A leucine sits midway along a helical face of this target, with a serine and a methionine toward one end and a cluster of acidic residues toward the other. The target is a carrier domain-containing protein from Pedobacter cryoconitis, possibly just one domain of it.

Target sequence: MIKTRDRVVTILNEVIESDYAELNKLEISDDEKLRAITSESMVALIFVTTLEDEFSIEFNDDEIDIAFFNSIDYLAETVDGHLNQ

The starting design is a helical minibinder of 92 residues: SKNEMKRIARIFGAIMAARPGKELTPEFKEKLINWGKRVSKKGSNIDLEAFIKAVENEDYKEMVKYLDQLVDVASEEDRAELKEILLDELKQ

Modelled complex:
Amino acid sequence: MIKTRDRVVTILNEVIESDYAELNKLEISDDEKLRAITSESMVALIFVTTLEDEFSIEFNDDEIDIAFFNSIDYLAETVDGHLNQ
Amino acid sequence: SKNEMKRIARIFGAIMAARPGKELTPEFKEKLINWGKRVSKKGSNIDLEAFIKAVENEDYKEMVKYLDQLVDVASEEDRAELKEILLDELKQ
Repeated sequence: MIKTRDRVVTILNEVIESDYAELNKLEISDDEKLRAITSESMVALIFVTTLEDEFSIEFNDDEIDIAFFNSIDYLAETVDGHLNQ
Repeated sequence: SKNEMKRIARIFGAIMAARPGKELTPEFKEKLINWGKRVSKKGSNIDLEAFIKAVENEDYKEMVKYLDQLVDVASEEDRAELKEILLDELKQ
């Protein structure tokens, strides 16, 4: 069974490949990739909407904050909170 | 669709609120206010002055609240225009 964290990372990399491919030329961590997409607001919107679609969830406004884009583990916990309802 | 446009507006507001130090461009504010004025005439009961103030003050929670109501009365053409206005600002 695929863990939520791994699914989040897969989605992040797919969005980057499609809409911010220059990041793939850098050897940076997944957390650093997540932080980097905040500099491109359009990519951030695509990422959030893709997460919602792939997990069939809807984030609250309060959840989409600086911390949301700071750590894959924190983001995966947020997603799991919606999935475990 | 109506629900998709509301979703986009909500996420736009959250992303913009999360970005420290970024201001809305004057061009965006003008386009959004004019869009709101035109759409509100189609049957919305929103407090138009409060909407304008929310946009000018970059009050994203208030802005999104009024956009949600305006989307309810907007045509598909109006909704497509709103999408362009929001997405263009995100690309700056």

Every structure and outcome here is computed, and none has been measured.

In the starting model, the binder's helix 1 supplies most of the interface. Its R7 and R10 form salt bridges in the target's acidic cluster (E52, D53), while its I11 and I15 cover the target's L45 and nearby side chains. From helix 5, the binder's L87 and L90 meet the target's M42. Mutated positions below always belong to the binder.

The first variant changes A to L at position 18, in helix 1, and is predicted to boost binding greatly. Alanine touches only the target's D65, whereas leucine also reaches I66 and F69. The longer side chain probably buries nonpolar surface that alanine leaves open. The mutation is carried forward into the best design so far.

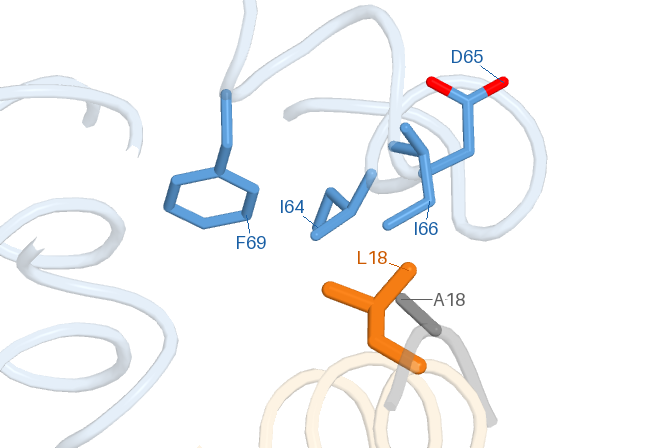
A to L at position 18 beside target I64, D65, I66 and F69, with the old side chain gray, the new one orange and target residues blue. In every panel, a dashed line is a polar contact in that particular model; some don't hold up in repeat predictions, and the text doesn't count them.

Changing R to Q at position 7, R to G at position 10 and L to M at position 18, all in helix 1, is predicted to be severely damaging. The variant cannot be placed reliably on the target. It gives up both arginines that pair with the target's E52, a plausible cause, though the mutations cannot be judged separately.

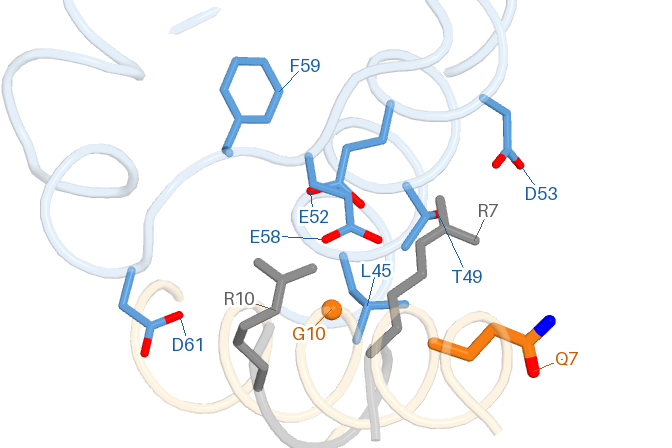
R to Q at position 7 and R to G at position 10, overlaid on the earlier design's pose near target T49, E52 and D53.

With I to F at position 8, I to R at position 11 and M to H at position 16, again in helix 1, predicted binding falls sharply. The binder's F8 settles against the target's L45, and H16 only grazes S41. R11 gains salt bridges to the target's E52 and D61 but loses isoleucine's contact with V48, and the binder's R7 lets go of T49. A charge may be poorly suited to this nonpolar spot, even with acidic partners in reach.

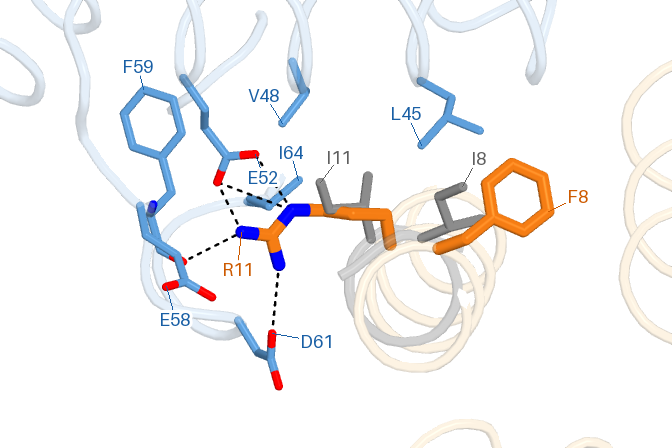
I to R at position 11 and I to F at position 8, with target L45, V48, E52 and D61.

S to T at position 75 is predicted to be tolerated, leaving binding about the same. Neither residue at this loop position makes lasting contact with the target, and the mutation is not kept.

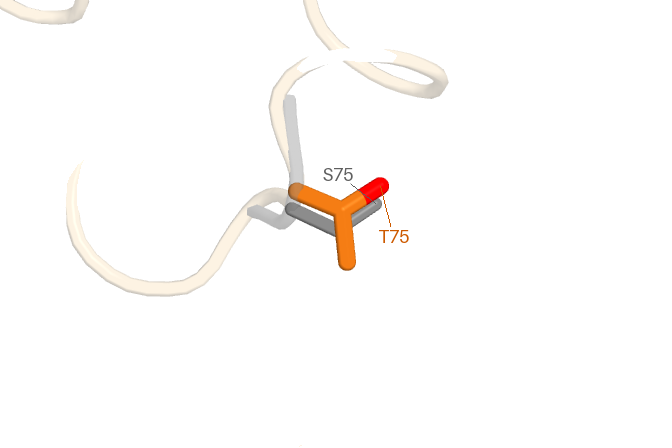
S to T at position 75, with no target residue close enough to draw.

Another helix 1 variant combines R to Y at position 7, R to K at position 10 and A to M at position 14. It is predicted to diminish binding greatly, and yields no trustworthy complex. Tyrosine cannot form R7's salt bridges, lysine offers fewer hydrogen bond donors than arginine, and methionine adds bulk beside the target's I64. Any of these could contribute.

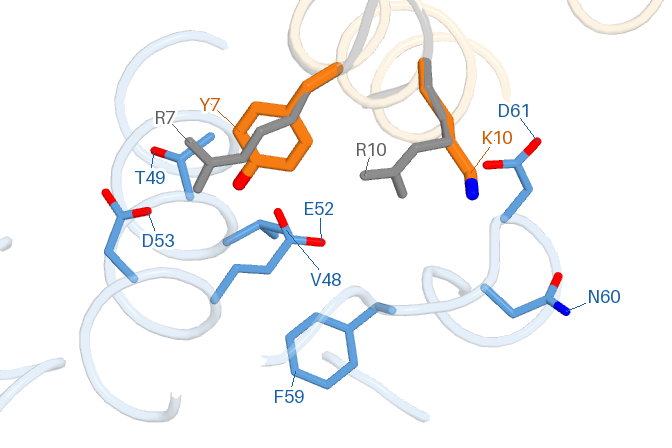
R to K at position 10 and R to Y at position 7, overlaid on the earlier design's pose near target E52, D53 and D61.

In helix 5, L to F at position 90 is predicted to be highly damaging. Phenylalanine touches the same target residues as leucine (S41, M42 and L45), so the contacts do not explain the loss. The rigid ring may simply fit less well.

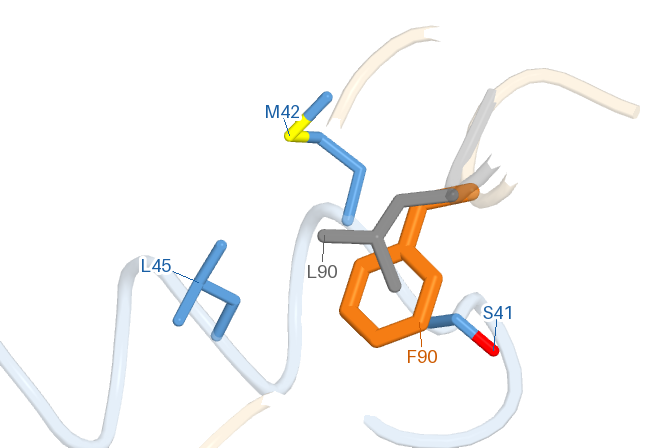
L to F at position 90, with target S41, M42 and L45.

Together, I to L at position 11, I to V at position 15 and L to Q at position 18 are predicted to weaken binding substantially. The binder's L11 keeps isoleucine's partners, but the shorter V15 no longer reaches the target's L45. Q18 hydrogen bonds to the backbone of the target's I64 and I66 while losing nonpolar contact with I66 and F69. The new hydrogen bonds seem not to repay the lost packing.

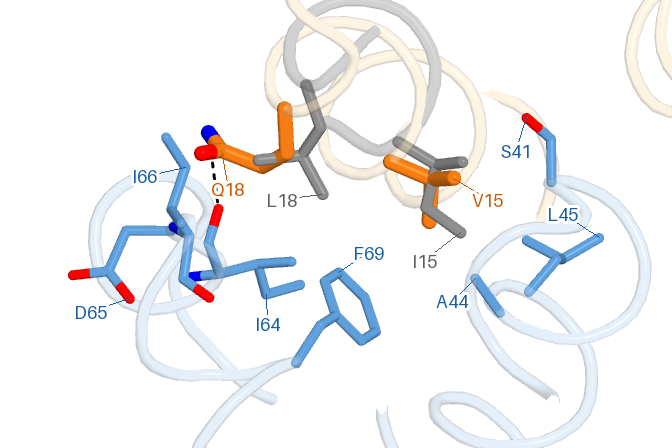
L to Q at position 18 and I to V at position 15, with target L45, I64, I66 and F69.

A large drop in binding is predicted for A to L at position 14. Alanine rests against the target's I64, and leucine keeps that contact while extending to D61. The helix may lie too close here for extra bulk, particularly a nonpolar group beside a carboxylate.

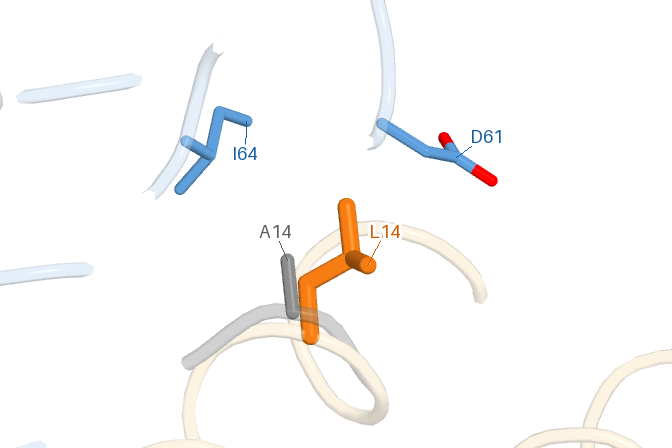
A to L at position 14, with target D61 and I64.

I to T at position 15 is predicted to diminish binding severely. Isoleucine nestles among the target's S41, A44 and L45, but with threonine the binder finds no dependable placement. This single mutation suggests that the spot needs isoleucine's length, its nonpolar character or both.

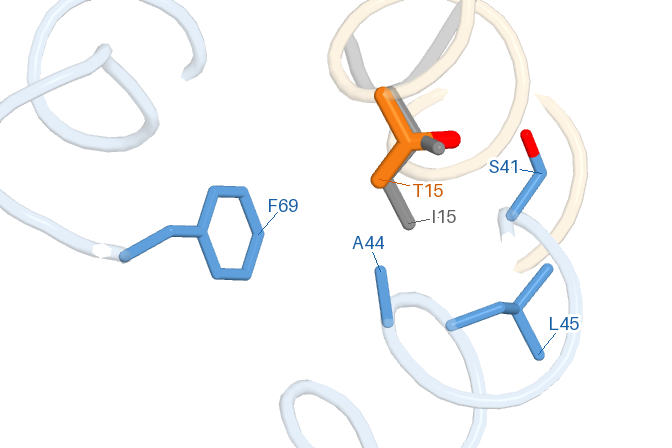
I to T at position 15, with target S41, A44, L45 and F69.

The variant with I to L at position 8, L to K at position 18 and V to I at position 64 is predicted to be strongly damaging. Its position on the target is uncertain. Beforehand, the binder's I8 only brushes the target's L45, and its V64, in helix 4, is away from the interface. Suspicion therefore falls on the charge replacing leucine beside the target's I66 and F69, though it is not tested alone.

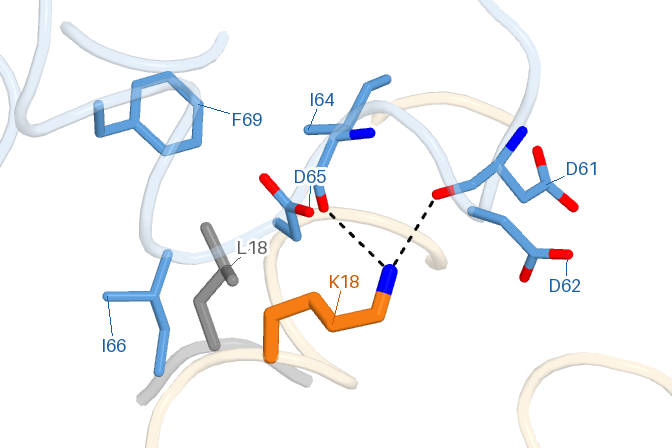
L to K at position 18, with target D65, I66 and F69.

For L to S at position 90, the prediction is much weaker binding. The residue gains a backbone hydrogen bond with the target's M42 but no longer reaches L45. The binder's L87 also loses M42, and its R7 shifts from T49 toward E58. Since phenylalanine fares poorly too, leucine's particular size and shape appear to matter.

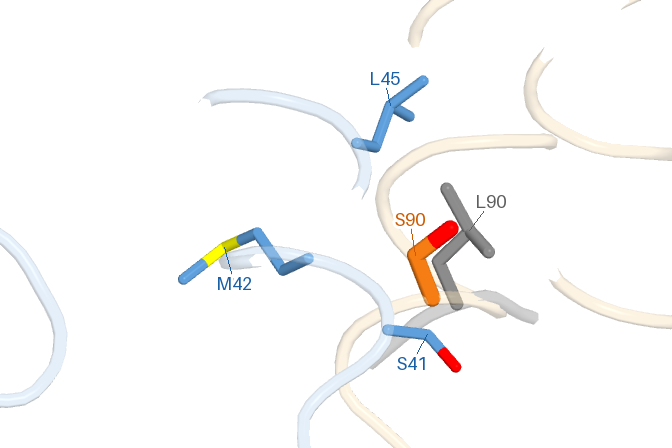
L to S at position 90, with target S41, M42 and L45.

Reversing a charge, R to D at position 10, is predicted to be very damaging. Arginine forms a salt bridge with the target's E52 and a hydrogen bond to the F59 backbone, while aspartate merely skims D61. The binder's R7 also loses its hold on T49 and D53. Repulsion from the acidic cluster probably compounds the lost attraction.

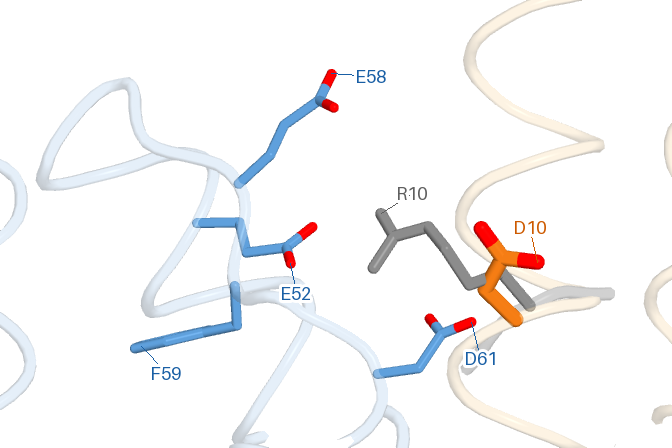
R to D at position 10, with target E52, E58, F59 and D61.

Combining I to V at position 11, L to A at position 18 and R to Q at position 19 is predicted to diminish binding greatly. The binder's V11 still meets the target's L45 and V48 and adds T49, and Q19, in the loop after helix 1, hydrogen bonds to S41 and the T38 backbone. However, A18 gives up the target's I66 and F69. That undoes the earlier gain and likely explains at least part of the loss.

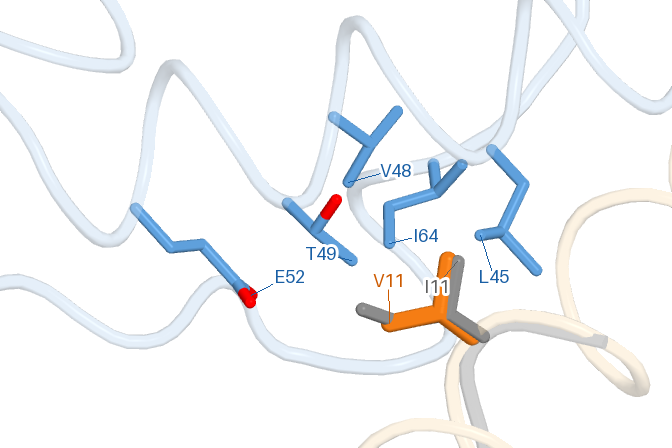
I to V at position 11, with target L45, V48 and T49.

M to F at position 5, A to I at position 14 and L to F at position 86 are jointly predicted to be severely damaging. No reliable complex emerges. Of the original residues only A14 steadily touches the target, so crowding at the target's I64 is plausible, although the new rings could also disturb the binder's fold.

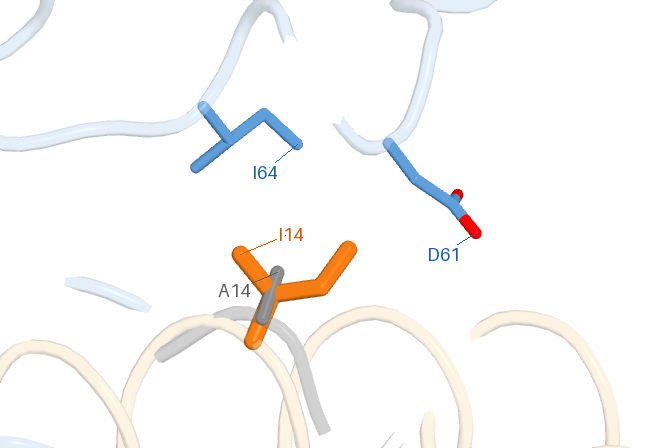
A to I at position 14, with target D61 and I64.

On its own, A to F at position 14 is predicted to cut binding drastically. Alanine's contact with the target's I64 gives way to an unsettled binding mode. Like the other enlargements here, it suggests there is room for only a small side chain.

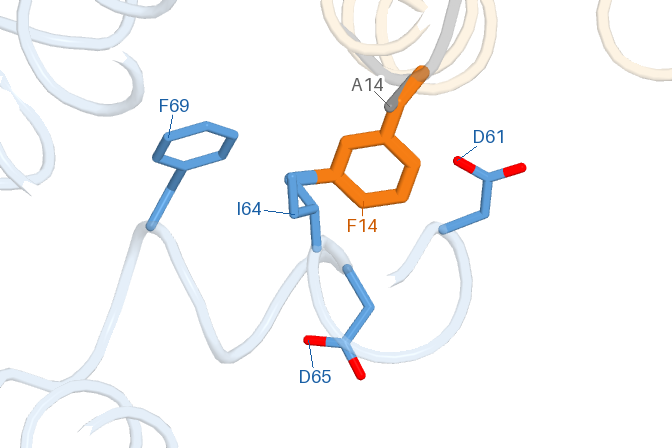
A to F at position 14, with target D61, I64, D65 and F69.

Far weaker binding is predicted when R to N at position 10 joins L to Q at position 90 and K to S at position 91. The modelled arrangement is too uncertain to interpret. The variant removes a charge facing the target's E52 and two helix 5 side chains that lie against M42, so both ends of the interface may suffer.

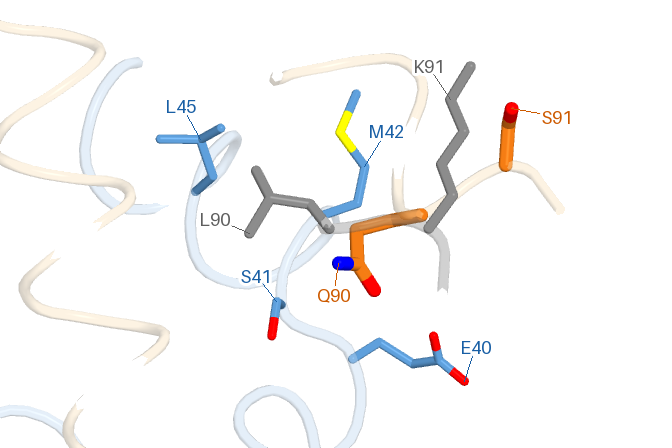
L to Q at position 90 and K to S at position 91, with target S41, M42 and L45.

R to K at position 7, R to Y at position 10 and L to F at position 87 are predicted to be heavily damaging as a set. The binder has no well-defined place on the target. Lysine preserves one charge, but tyrosine removes the other, and phenylalanine enlarges a side chain touching the target's M42. Their individual effects are unknown.

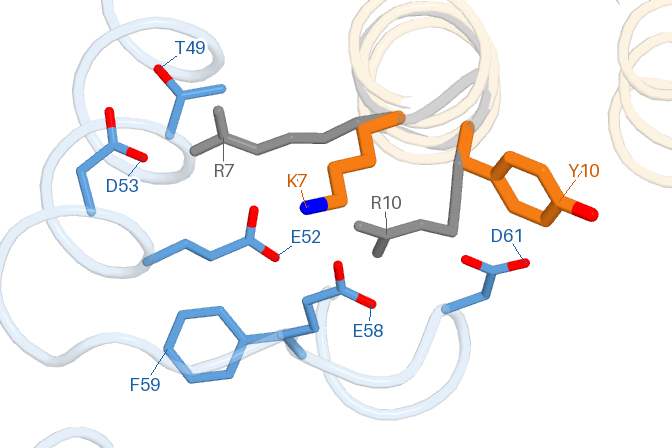
R to K at position 7 and R to Y at position 10, overlaid on the earlier design's pose near target E52, D53 and D61.

The variant with N to Y at position 3, I to F at position 8 and R to D at position 19 is predicted to be advantageous. Early in helix 1, Y3 lies against the target's E58 and hydrogen bonds to it, where asparagine made no steady contact. F8 turns a glancing contact with the target's L45 into a firm one, and the binder's I15 now reaches F69. D19 loses only arginine's faint touch on S41. No single mutation can take the credit, and all three are carried forward.

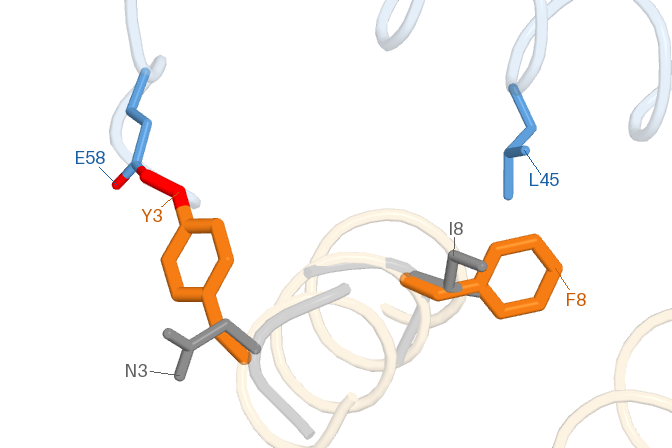
I to F at position 8 and N to Y at position 3, with target L45 and E58.

This variant is the best design overall, with a confidently modelled interface and much stronger predicted binding than the start. It carries Y3, F8, L18 and D19, and its R10 now pairs with the target's E58 and D61.

Final sequence: SKYEMKRFARIFGAIMALDPGKELTPEFKEKLINWGKRVSKKGSNIDLEAFIKAVENEDYKEMVKYLDQLVDVASEEDRAELKEILLDELKQ

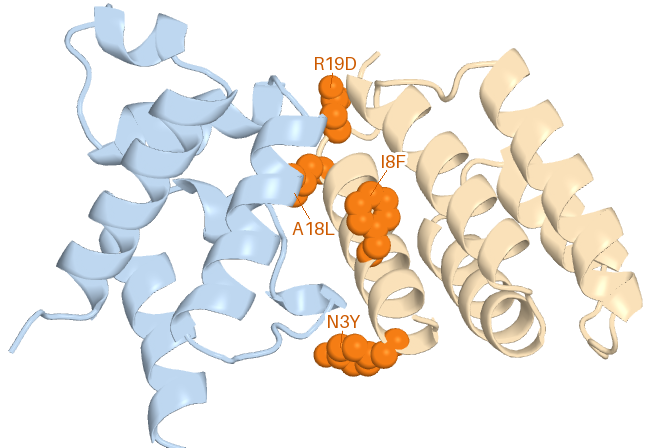
The final complex, with the target pale blue, the binder pale orange and side chains that differ from the start as orange spheres.

For this target, the predictions favor a helix that presents nonpolar side chains to the region around L45 and positive charge to the acidic cluster. On the binder, that means isoleucine at positions 11 and 15, leucine at 18 to reach the target's I66 and F69, and arginine at 7 and 10. Position 14 is best left as alanine, and leucine at 90 suits the target's M42 region. Y3 and F8 add contacts at the edge, though their benefit is seen only in combination. The predictions argue against bulk at 14, negative charge at 10, a smaller polar residue at 15, a ring or a small polar residue at 90, and trading nonpolar packing for extra hydrogen bonds or salt bridges.